# Swapping side chains on a minibinder for a Roadblock/LAMTOR2 protein

Our target was a Roadblock/LAMTOR2 domain-containing protein from Marinobacterium, possibly just one domain of it.

Target sequence: MIELLEAVDELDFIEGCCLMQADQVVFSTFPAERRNHETIAKKAFNYVFQNAAKLRSAHDEAHLEIGEKRVSGFLLEGNQILICLSSKHTNIVNVRNNVRELHSGLQQQAQIV

Starting minibinder: SRTYELRLTLIRSGDDRDPLELRIRIDTERSESFSFTSPAMEPFKDFFRDLFLEYIALELASQ

Co-folded model of the target and the binder:
Amino acid sequence: MIELLEAVDELDFIEGCCLMQADQVVFSTFPAERRNHETIAKKAFNYVFQNAAKLRSAHDEAHLEIGEKRVSGFLLEGNQILICLSSKHTNIVNVRNNVRELHSGLQQQAQIV
Amino acid sequence: SRTYELRLTLIRSGDDRDPLELRIRIDTERSESFSFTSPAMEPFKDFFRDLFLEYIALELASQ
């Protein structure tokens, strides 16, 4: 999933990404001035997706707006979470569609191997 | 006085028509308000209130 993070981080409306495995950030491109957003996002999405699973919910996407920024969490296979930092004015549908398209492309490549 | 706002949105399988939302607004005079689109968000209230207070404290410390 680091390849997915790197591809998403290259999108011009994405200001940083981090990848969680279980309850730990395993890779991050968040700028240093956004460390507080990363810390809060880690705790928020770990809690949300743990509680969604307990309730047998199909919710696999979450967005947290604080101030002028948004952090968006996408649940991936293997209990991984991709977290994307953007302006709160970025279109959520555009973020989702780009993440899903890039993810699908990487999964198709994995099928060939 | 300053107002701080947090908005959490949960989305199911890309379905934007029925998101679950929690909104928290905190005033520096310690007034707090909460709104939900569904009672399913009620159990999340205290965790996100405390998390939001932590964010505010971290932001003030970094100034």

Every structure and outcome here came from a computer prediction, and none was measured at the bench.

## 1. Leu10Val/Glu54Leu

With Leu10Val/Glu54Leu, predicted binding was unchanged. On the binder's first strand, the shorter valine still touched the target's Val48 and His59 but no longer reached Ala62. On the binder's helix, leucine gave up Glu54's salt bridge to target Lys43, packing against that lysine and Ile40 instead. We kept the starting design.

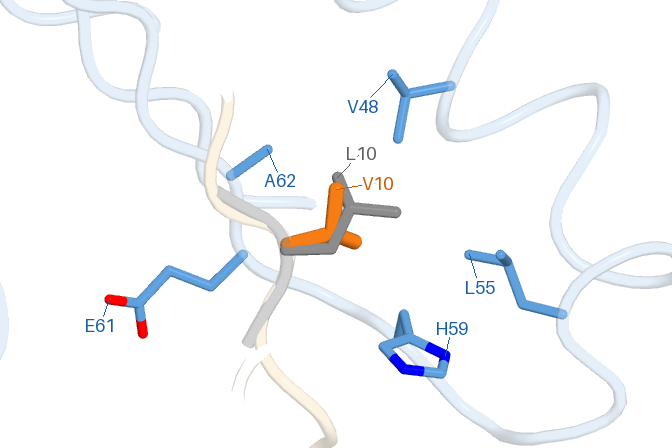
Leu10Val near target Val48, His59 and Ala62, with the old side chain gray, the new one orange and the target's residues blue. These views use one predicted model apiece and draw its polar contacts as dashes; a bond that most other predictions lack is treated as absent in the text.

## 2. Leu20Phe/Glu59Asp

Leu20Phe/Glu59Asp came out level in the prediction, so neither swap was kept. The new ring on the binder's second strand added target Leu55 to the existing His59 contact. Meanwhile, the shorter aspartate on the helix lost the hydrogen bond to target Asn36.

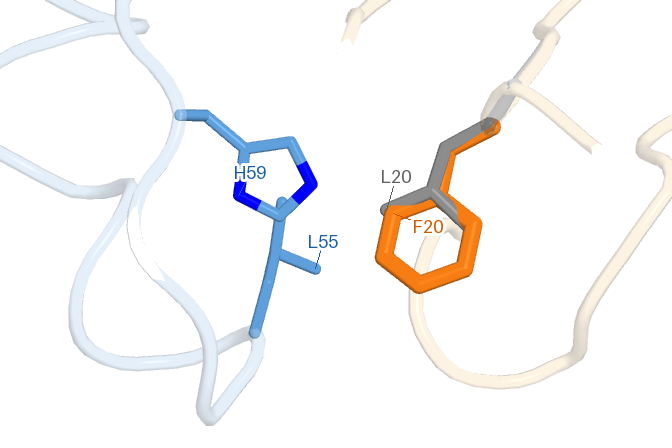
Leu20Phe with target Leu55 and His59.

## 3. Arg12Glu/Phe47Ser

Computed binding held steady for Arg12Glu/Phe47Ser, and we stayed with the start. Despite reversing its charge, binder strand position 12 remained against target His59, though it left Ala58. On the helix, serine lost Phe47's packing with target Lys43 but still touched Tyr47, now with a hydrogen bond.

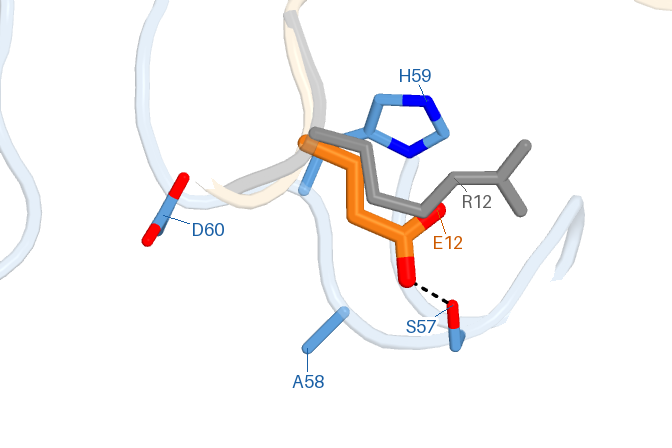
Arg12Glu beside target Ala58 and His59.

## 4. Leu8Ser/Leu20Phe

Leu8Ser/Leu20Phe was predicted to bind worse and was dropped. Leu8, on the binder's first strand, had rested against target Leu64, which serine only grazed. Phe20 kept the contact with target His59. Since we had already seen Leu20Phe tolerated, the likelier cause was a small polar group replacing a hydrophobic one at position 8.

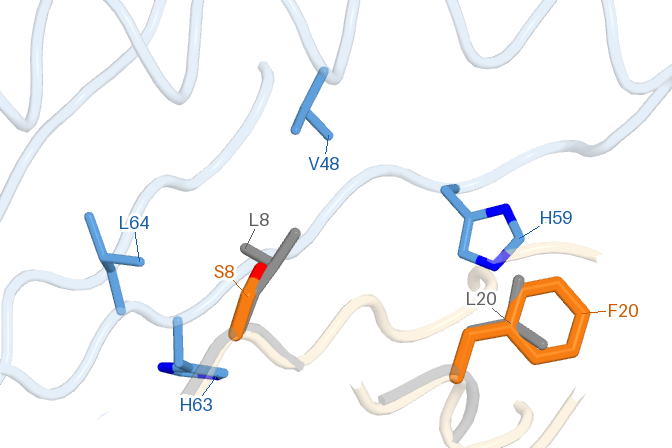
Leu8Ser and Leu20Phe with target Val48, His59, His63 and Leu64.

## 5. Asp16Pro/Ser62Ala

Asp16Pro/Ser62Ala left predicted binding where it was, and was set aside. Proline in the binder's loop removed the salt bridge to target Arg96, suggesting that this charge pair was dispensable. At the end of the binder's helix, alanine merely brushed target Asn36, as serine had.

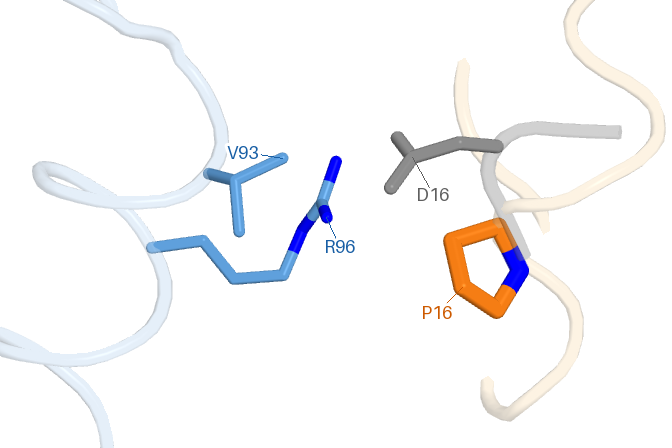
Asp16Pro near target Val93 and Arg96.

## 6. Arg7Leu/Ser13Leu

For Arg7Leu/Ser13Leu, the prediction was a tie, so the start stayed. Binder strand position 7 kept its packing and backbone hydrogen bonding with target Glu65. That makes sense, because strands pair through main-chain atoms that both residues share. In the binder's loop, Leu13 retained the backbone hydrogen bond to target Asp60 and added packing on Ala58.

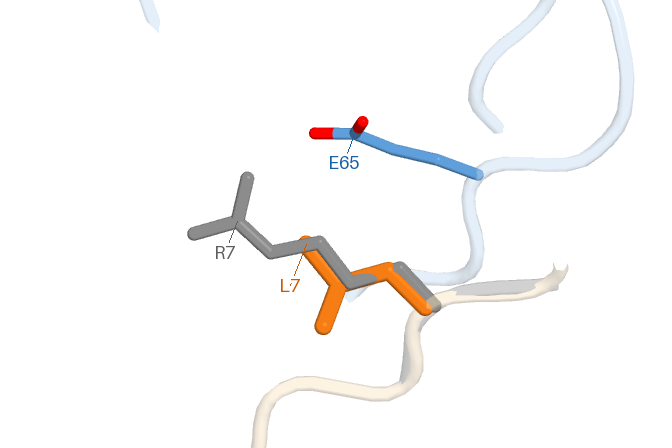
Arg7Leu next to target Glu65.

## 7. Arg12Asn/Gly14Asn

Predicted binding did not shift with Arg12Asn/Gly14Asn, and neither swap went forward. This time binder position 12 held on to target Ala58 and let go of His59. In the loop, Gly14 had scarcely touched the target, and asparagine found no lasting partner.

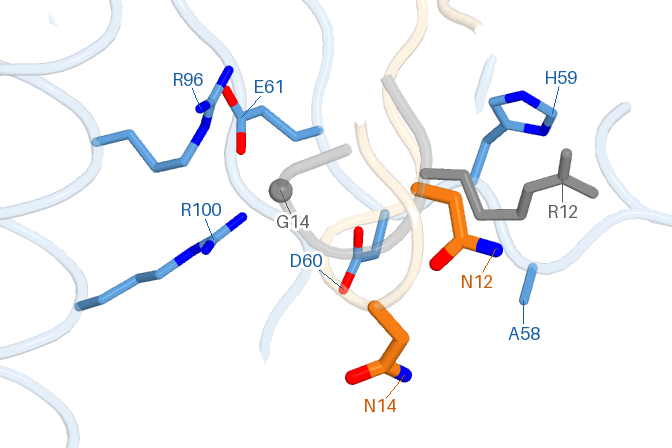
Arg12Asn and Gly14Asn near target Ala58, His59, Asp60 and Arg96.

## 8. Leu20Pro/Leu58Met

Leu20Pro/Leu58Met was predicted to bind about as well as the start, which we retained. Proline on the binder's second strand nearly lost contact with target His59. On the helix, the flexible methionine reached target Ile40 as well as Asn36, while binder Glu54 slipped off Ile40.

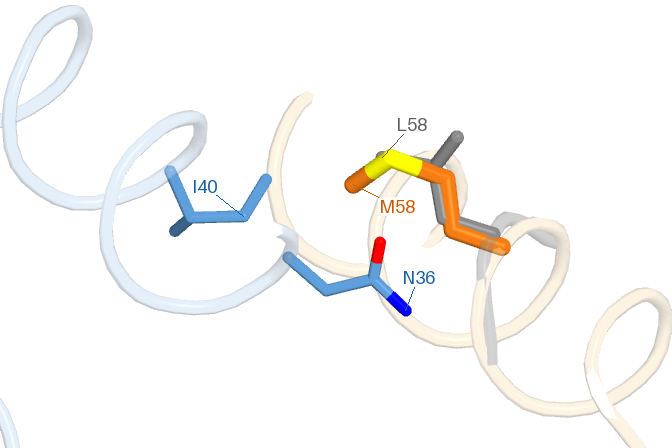
Leu58Met with target Asn36 and Ile40.

## 9. Leu6Met/Leu8Ile

Leu6Met/Leu8Ile made no real difference to computed binding and was not kept. Both swaps preserved the hydrophobic face of the binder's first strand: Met6 lay against target Leu64 and Ile66, and Ile8 against Leu64. Compare that with serine at position 8, and hydrophobic character seemed to matter more than exact shape.

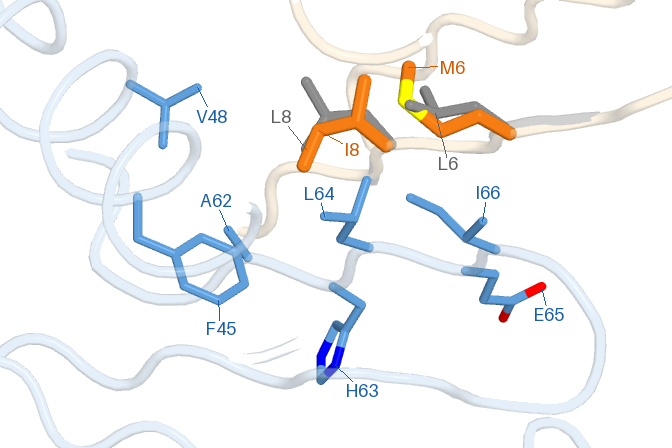
Leu6Met and Leu8Ile near target Val48, Leu64 and Ile66.

## 10. Asp16Glu/Glu54Gln

The prediction put Asp16Glu/Glu54Gln on a par with the start, so we moved on without it. The longer acid in the binder's loop packed against target Arg96 and moved its salt bridge to Arg100. On the helix, neutral glutamine left target Ile40 and made a hydrogen bond to Lys43 in place of the salt bridge.

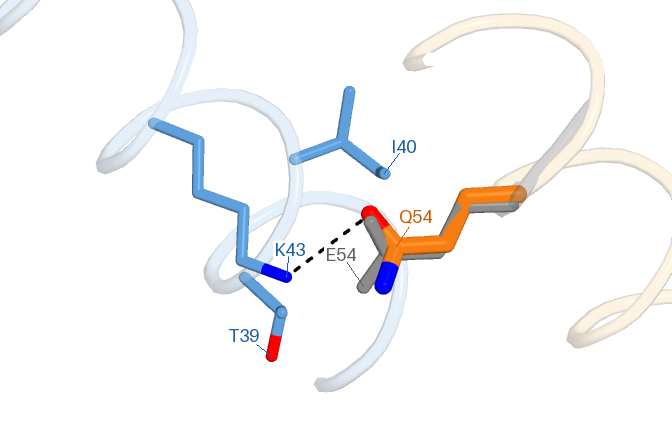
Glu54Gln near target Thr39, Ile40 and Lys43.

## 11. Gly14Phe/Ser62Tyr

With Gly14Phe/Ser62Tyr, computed binding stayed flat, and the start remained in place. Phe14 in the binder's loop made no consistent contact, and Tyr62 at the helix end only skimmed target Glu33 and Asn36. A big ring presumably offered little without a surface to settle against.

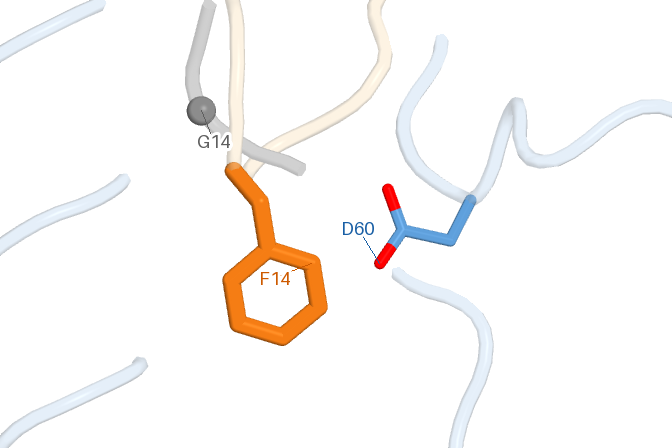
Gly14Phe near target Asp60, with the old binder laid onto the new pose.

## 12. Arg12Trp/Leu51Phe

Arg12Trp/Leu51Phe came out far behind in the prediction and was discarded. Trp12 kept arginine's contacts with target Ala58 and His59. Leu51, on the binder's helix, had nestled against target Ile40, Lys43 and Ala44, whereas phenylalanine left Lys43 and reached Leu64. Binder Phe47 and Glu54 lost their hold on Lys43 too. The ring may have been too bulky for this spot, although we could not clear the tryptophan of blame.

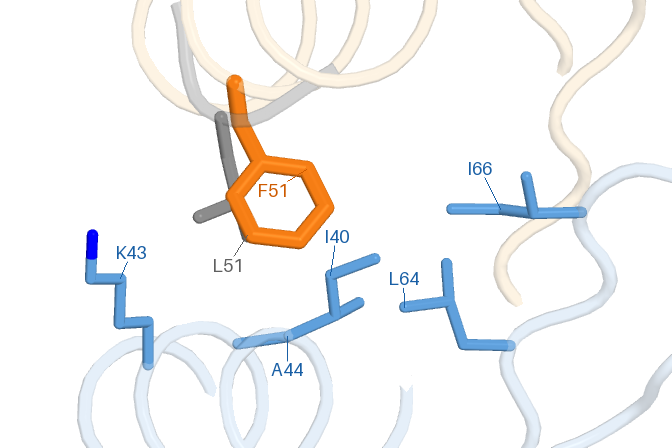
Leu51Phe among target Ile40, Lys43, Ala44 and Leu64.

## 13. Leu51Tyr/Glu54Thr

Predicted binding was reduced with Leu51Tyr/Glu54Thr, so this mutant was dropped. On the binder's helix, tyrosine touched target Ile40 and Lys43 but lost Ala44, and threonine kept none of Glu54's contacts. Other swaps at position 54 had been tolerated, so suspicion again fell on an aromatic ring at 51.

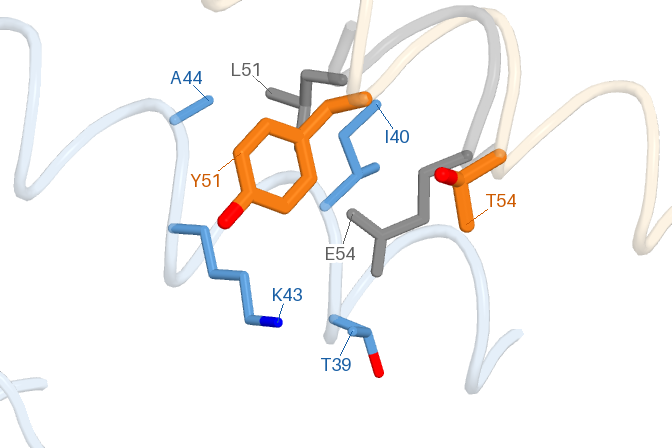
Leu51Tyr and Glu54Thr near target Ile40, Lys43 and Ala44.

## 14. Phe48Asn/Glu54Gln

Computed binding went down sharply for Phe48Asn/Glu54Gln, and we left it behind. Phe48 on the binder's helix had covered target Ala44, Tyr47 and Val48. Asparagine made only a backbone hydrogen bond with Tyr47, Gln54 had no stable contact, and the binder shifted on the target. Glu54Gln had been tolerated earlier, which pointed toward asparagine being a poor match for this hydrophobic patch.

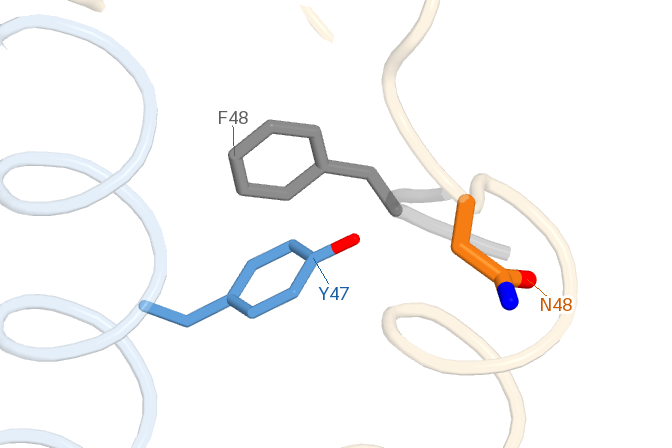
Phe48Asn near target Tyr47, with the old binder laid onto the new pose.

## 15. Gly14Asp/Phe48Thr

Gly14Asp/Phe48Thr left predicted binding essentially unchanged and was not adopted. Neither Asp14 in the binder's loop nor Thr48 on its helix touched the target consistently, though binder Phe47 moved onto target Ala44. So losing the ring at position 48 could not, by itself, explain the previous mutant. The contacts did not settle why threonine was tolerated.

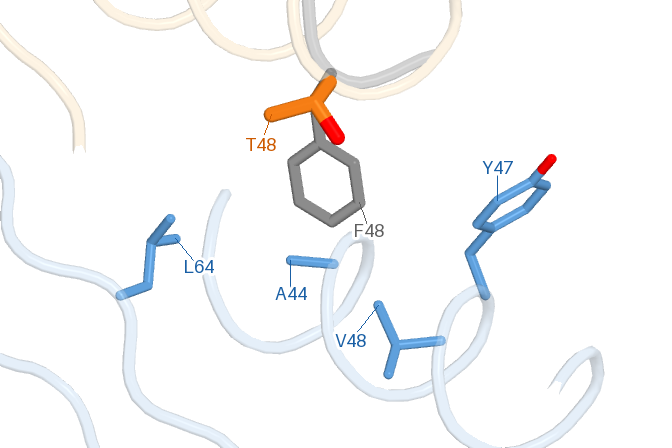
Phe48Thr near target Ala44, Tyr47, Val48 and Leu64.

## 16. Glu54Asp/Glu59Asp

Glu54Asp/Glu59Asp drew even in the prediction, leaving the start as the best design so far. Shortening these acids on the binder's helix removed the contacts with target Ile40 and Lys43 at position 54, and the hydrogen bond to Asn36 at position 59. Apparently the interface could manage without them.

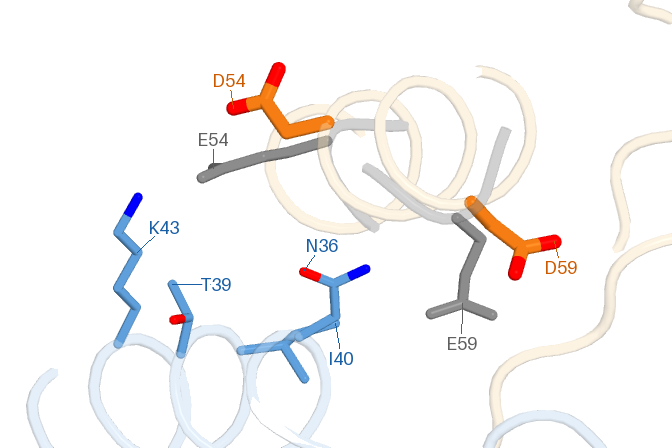
Glu54Asp and Glu59Asp near target Asn36, Ile40 and Lys43.

## 17. Ile11Gln/Phe44Met

Ile11Gln/Phe44Met came out behind in the prediction and was not kept. On the binder's strand, glutamine preserved the backbone pairing with target Asp60 and Glu61. On the helix, methionine stayed against target Tyr47 but lost Phe44's contact with Val48. That thinner packing was a plausible cause, but isoleucine also favors strands more than glutamine does, and we could not separate the two.

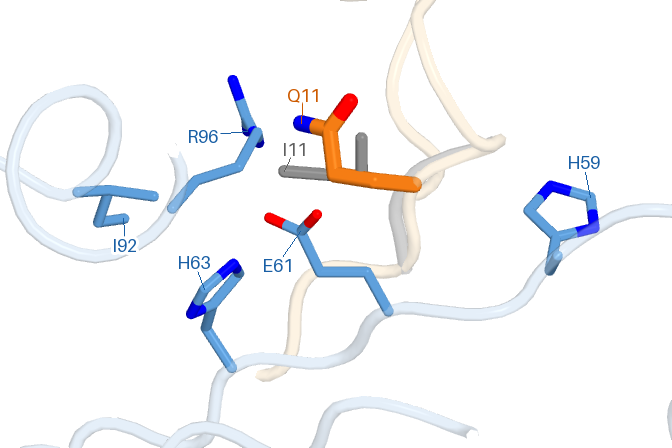
Ile11Gln near target His59, Glu61 and His63.

## 18. Ser13Lys/Tyr55Trp

Ser13Lys/Tyr55Trp was predicted to bind better and became the best design so far. On the binder's helix, tryptophan kept tyrosine's contacts with target His37, Ile40 and Ile66 and extended to Asn36 and Gly67. In the loop, Lys13 packed against target Asp60, and its backbone bonded to Ala58 instead of Asp60. Binder Arg7 also gained a salt bridge to target Glu65. The broader ring may have filled the space between the target's helix and strand more fully, but the swaps came together, so neither could claim the credit.

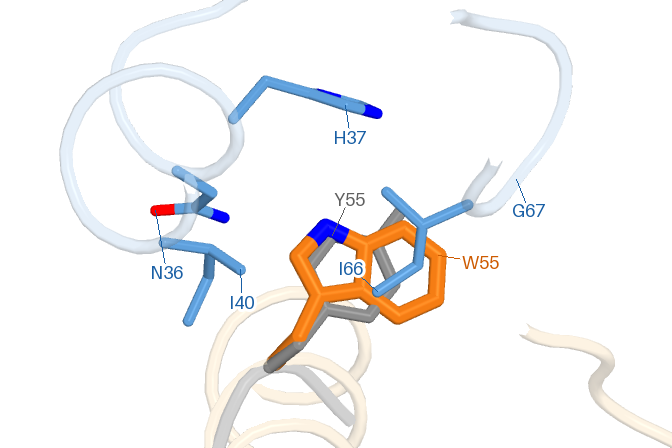
Ser13Lys/Tyr55Trp's position 55 among target Asn36, His37, Ile40, Ile66 and Gly67.

## 19. Ala40Glu/Phe52Leu

Added to that design, Ala40Glu/Phe52Leu improved predicted binding, and both swaps were kept. Their own contacts did not explain it: on the binder's helix, position 40 still only grazed target Leu55, and position 52 still packed against Ile66. Nearby, however, binder Phe48 reached target Leu64, Glu54 packed against Lys43, and Leu58 met Ile40. Perhaps the smaller leucine let the helix settle closer, though neither swap was tried alone.

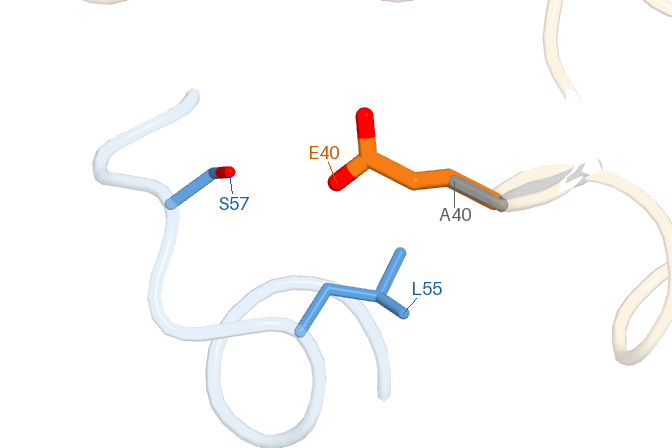
Ala40Glu near target Leu55 and Ser57.

## What this target wants from a binder

The best design overall carried Ser13Lys/Ala40Glu/Phe52Leu/Tyr55Trp. It came out far ahead of the start in the prediction, with a confidently modelled interface.

Final sequence: SRTYELRLTLIRKGDDRDPLELRIRIDTERSESFSFTSPEMEPFKDFFRDLLLEWIALELASQ

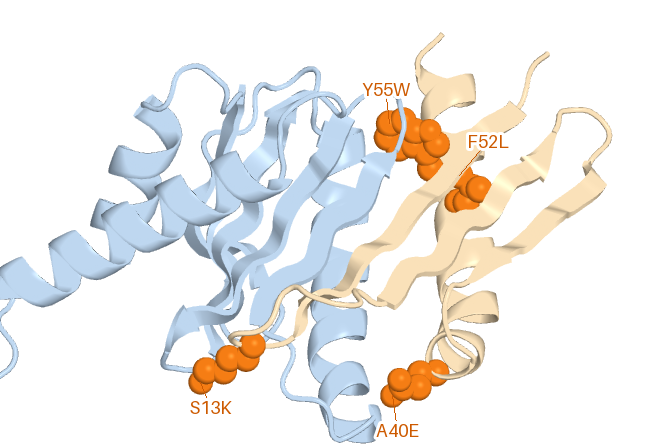
The final complex, with the target pale blue, the binder pale orange and the side chains that differ from the start as orange spheres.

The predictions favor a binder strand whose backbone, at positions 7, 9 and 11, pairs with the target's strand from Asp60 to Glu65. Between those positions, they favor hydrophobic side chains at 6, 8 and 10, facing target Leu64, Val48 and Ala62.

Alongside it, they favor a helix with a hydrophobic face: Phe44 and Phe48 over target Tyr47 and Val48, and Leu51 against Ile40, Lys43 and Ala44. The gains came in pairs, Trp55 by target Ile40 and Ile66 together with Lys13 by Asp60, then Leu52 on Ile66 together with Glu40.

The swaps to be wary of, each seen with a partner, are serine at binder position 8, aromatic rings at 51, asparagine at 48, and the Ile11Gln/Phe44Met pair. By contrast, binder positions 14, 16, 54, 59 and 62 tolerated changes, even when salt bridges or hydrogen bonds vanished. Above all, the predictions favor a paired strand and hydrophobic side chains sized to fit.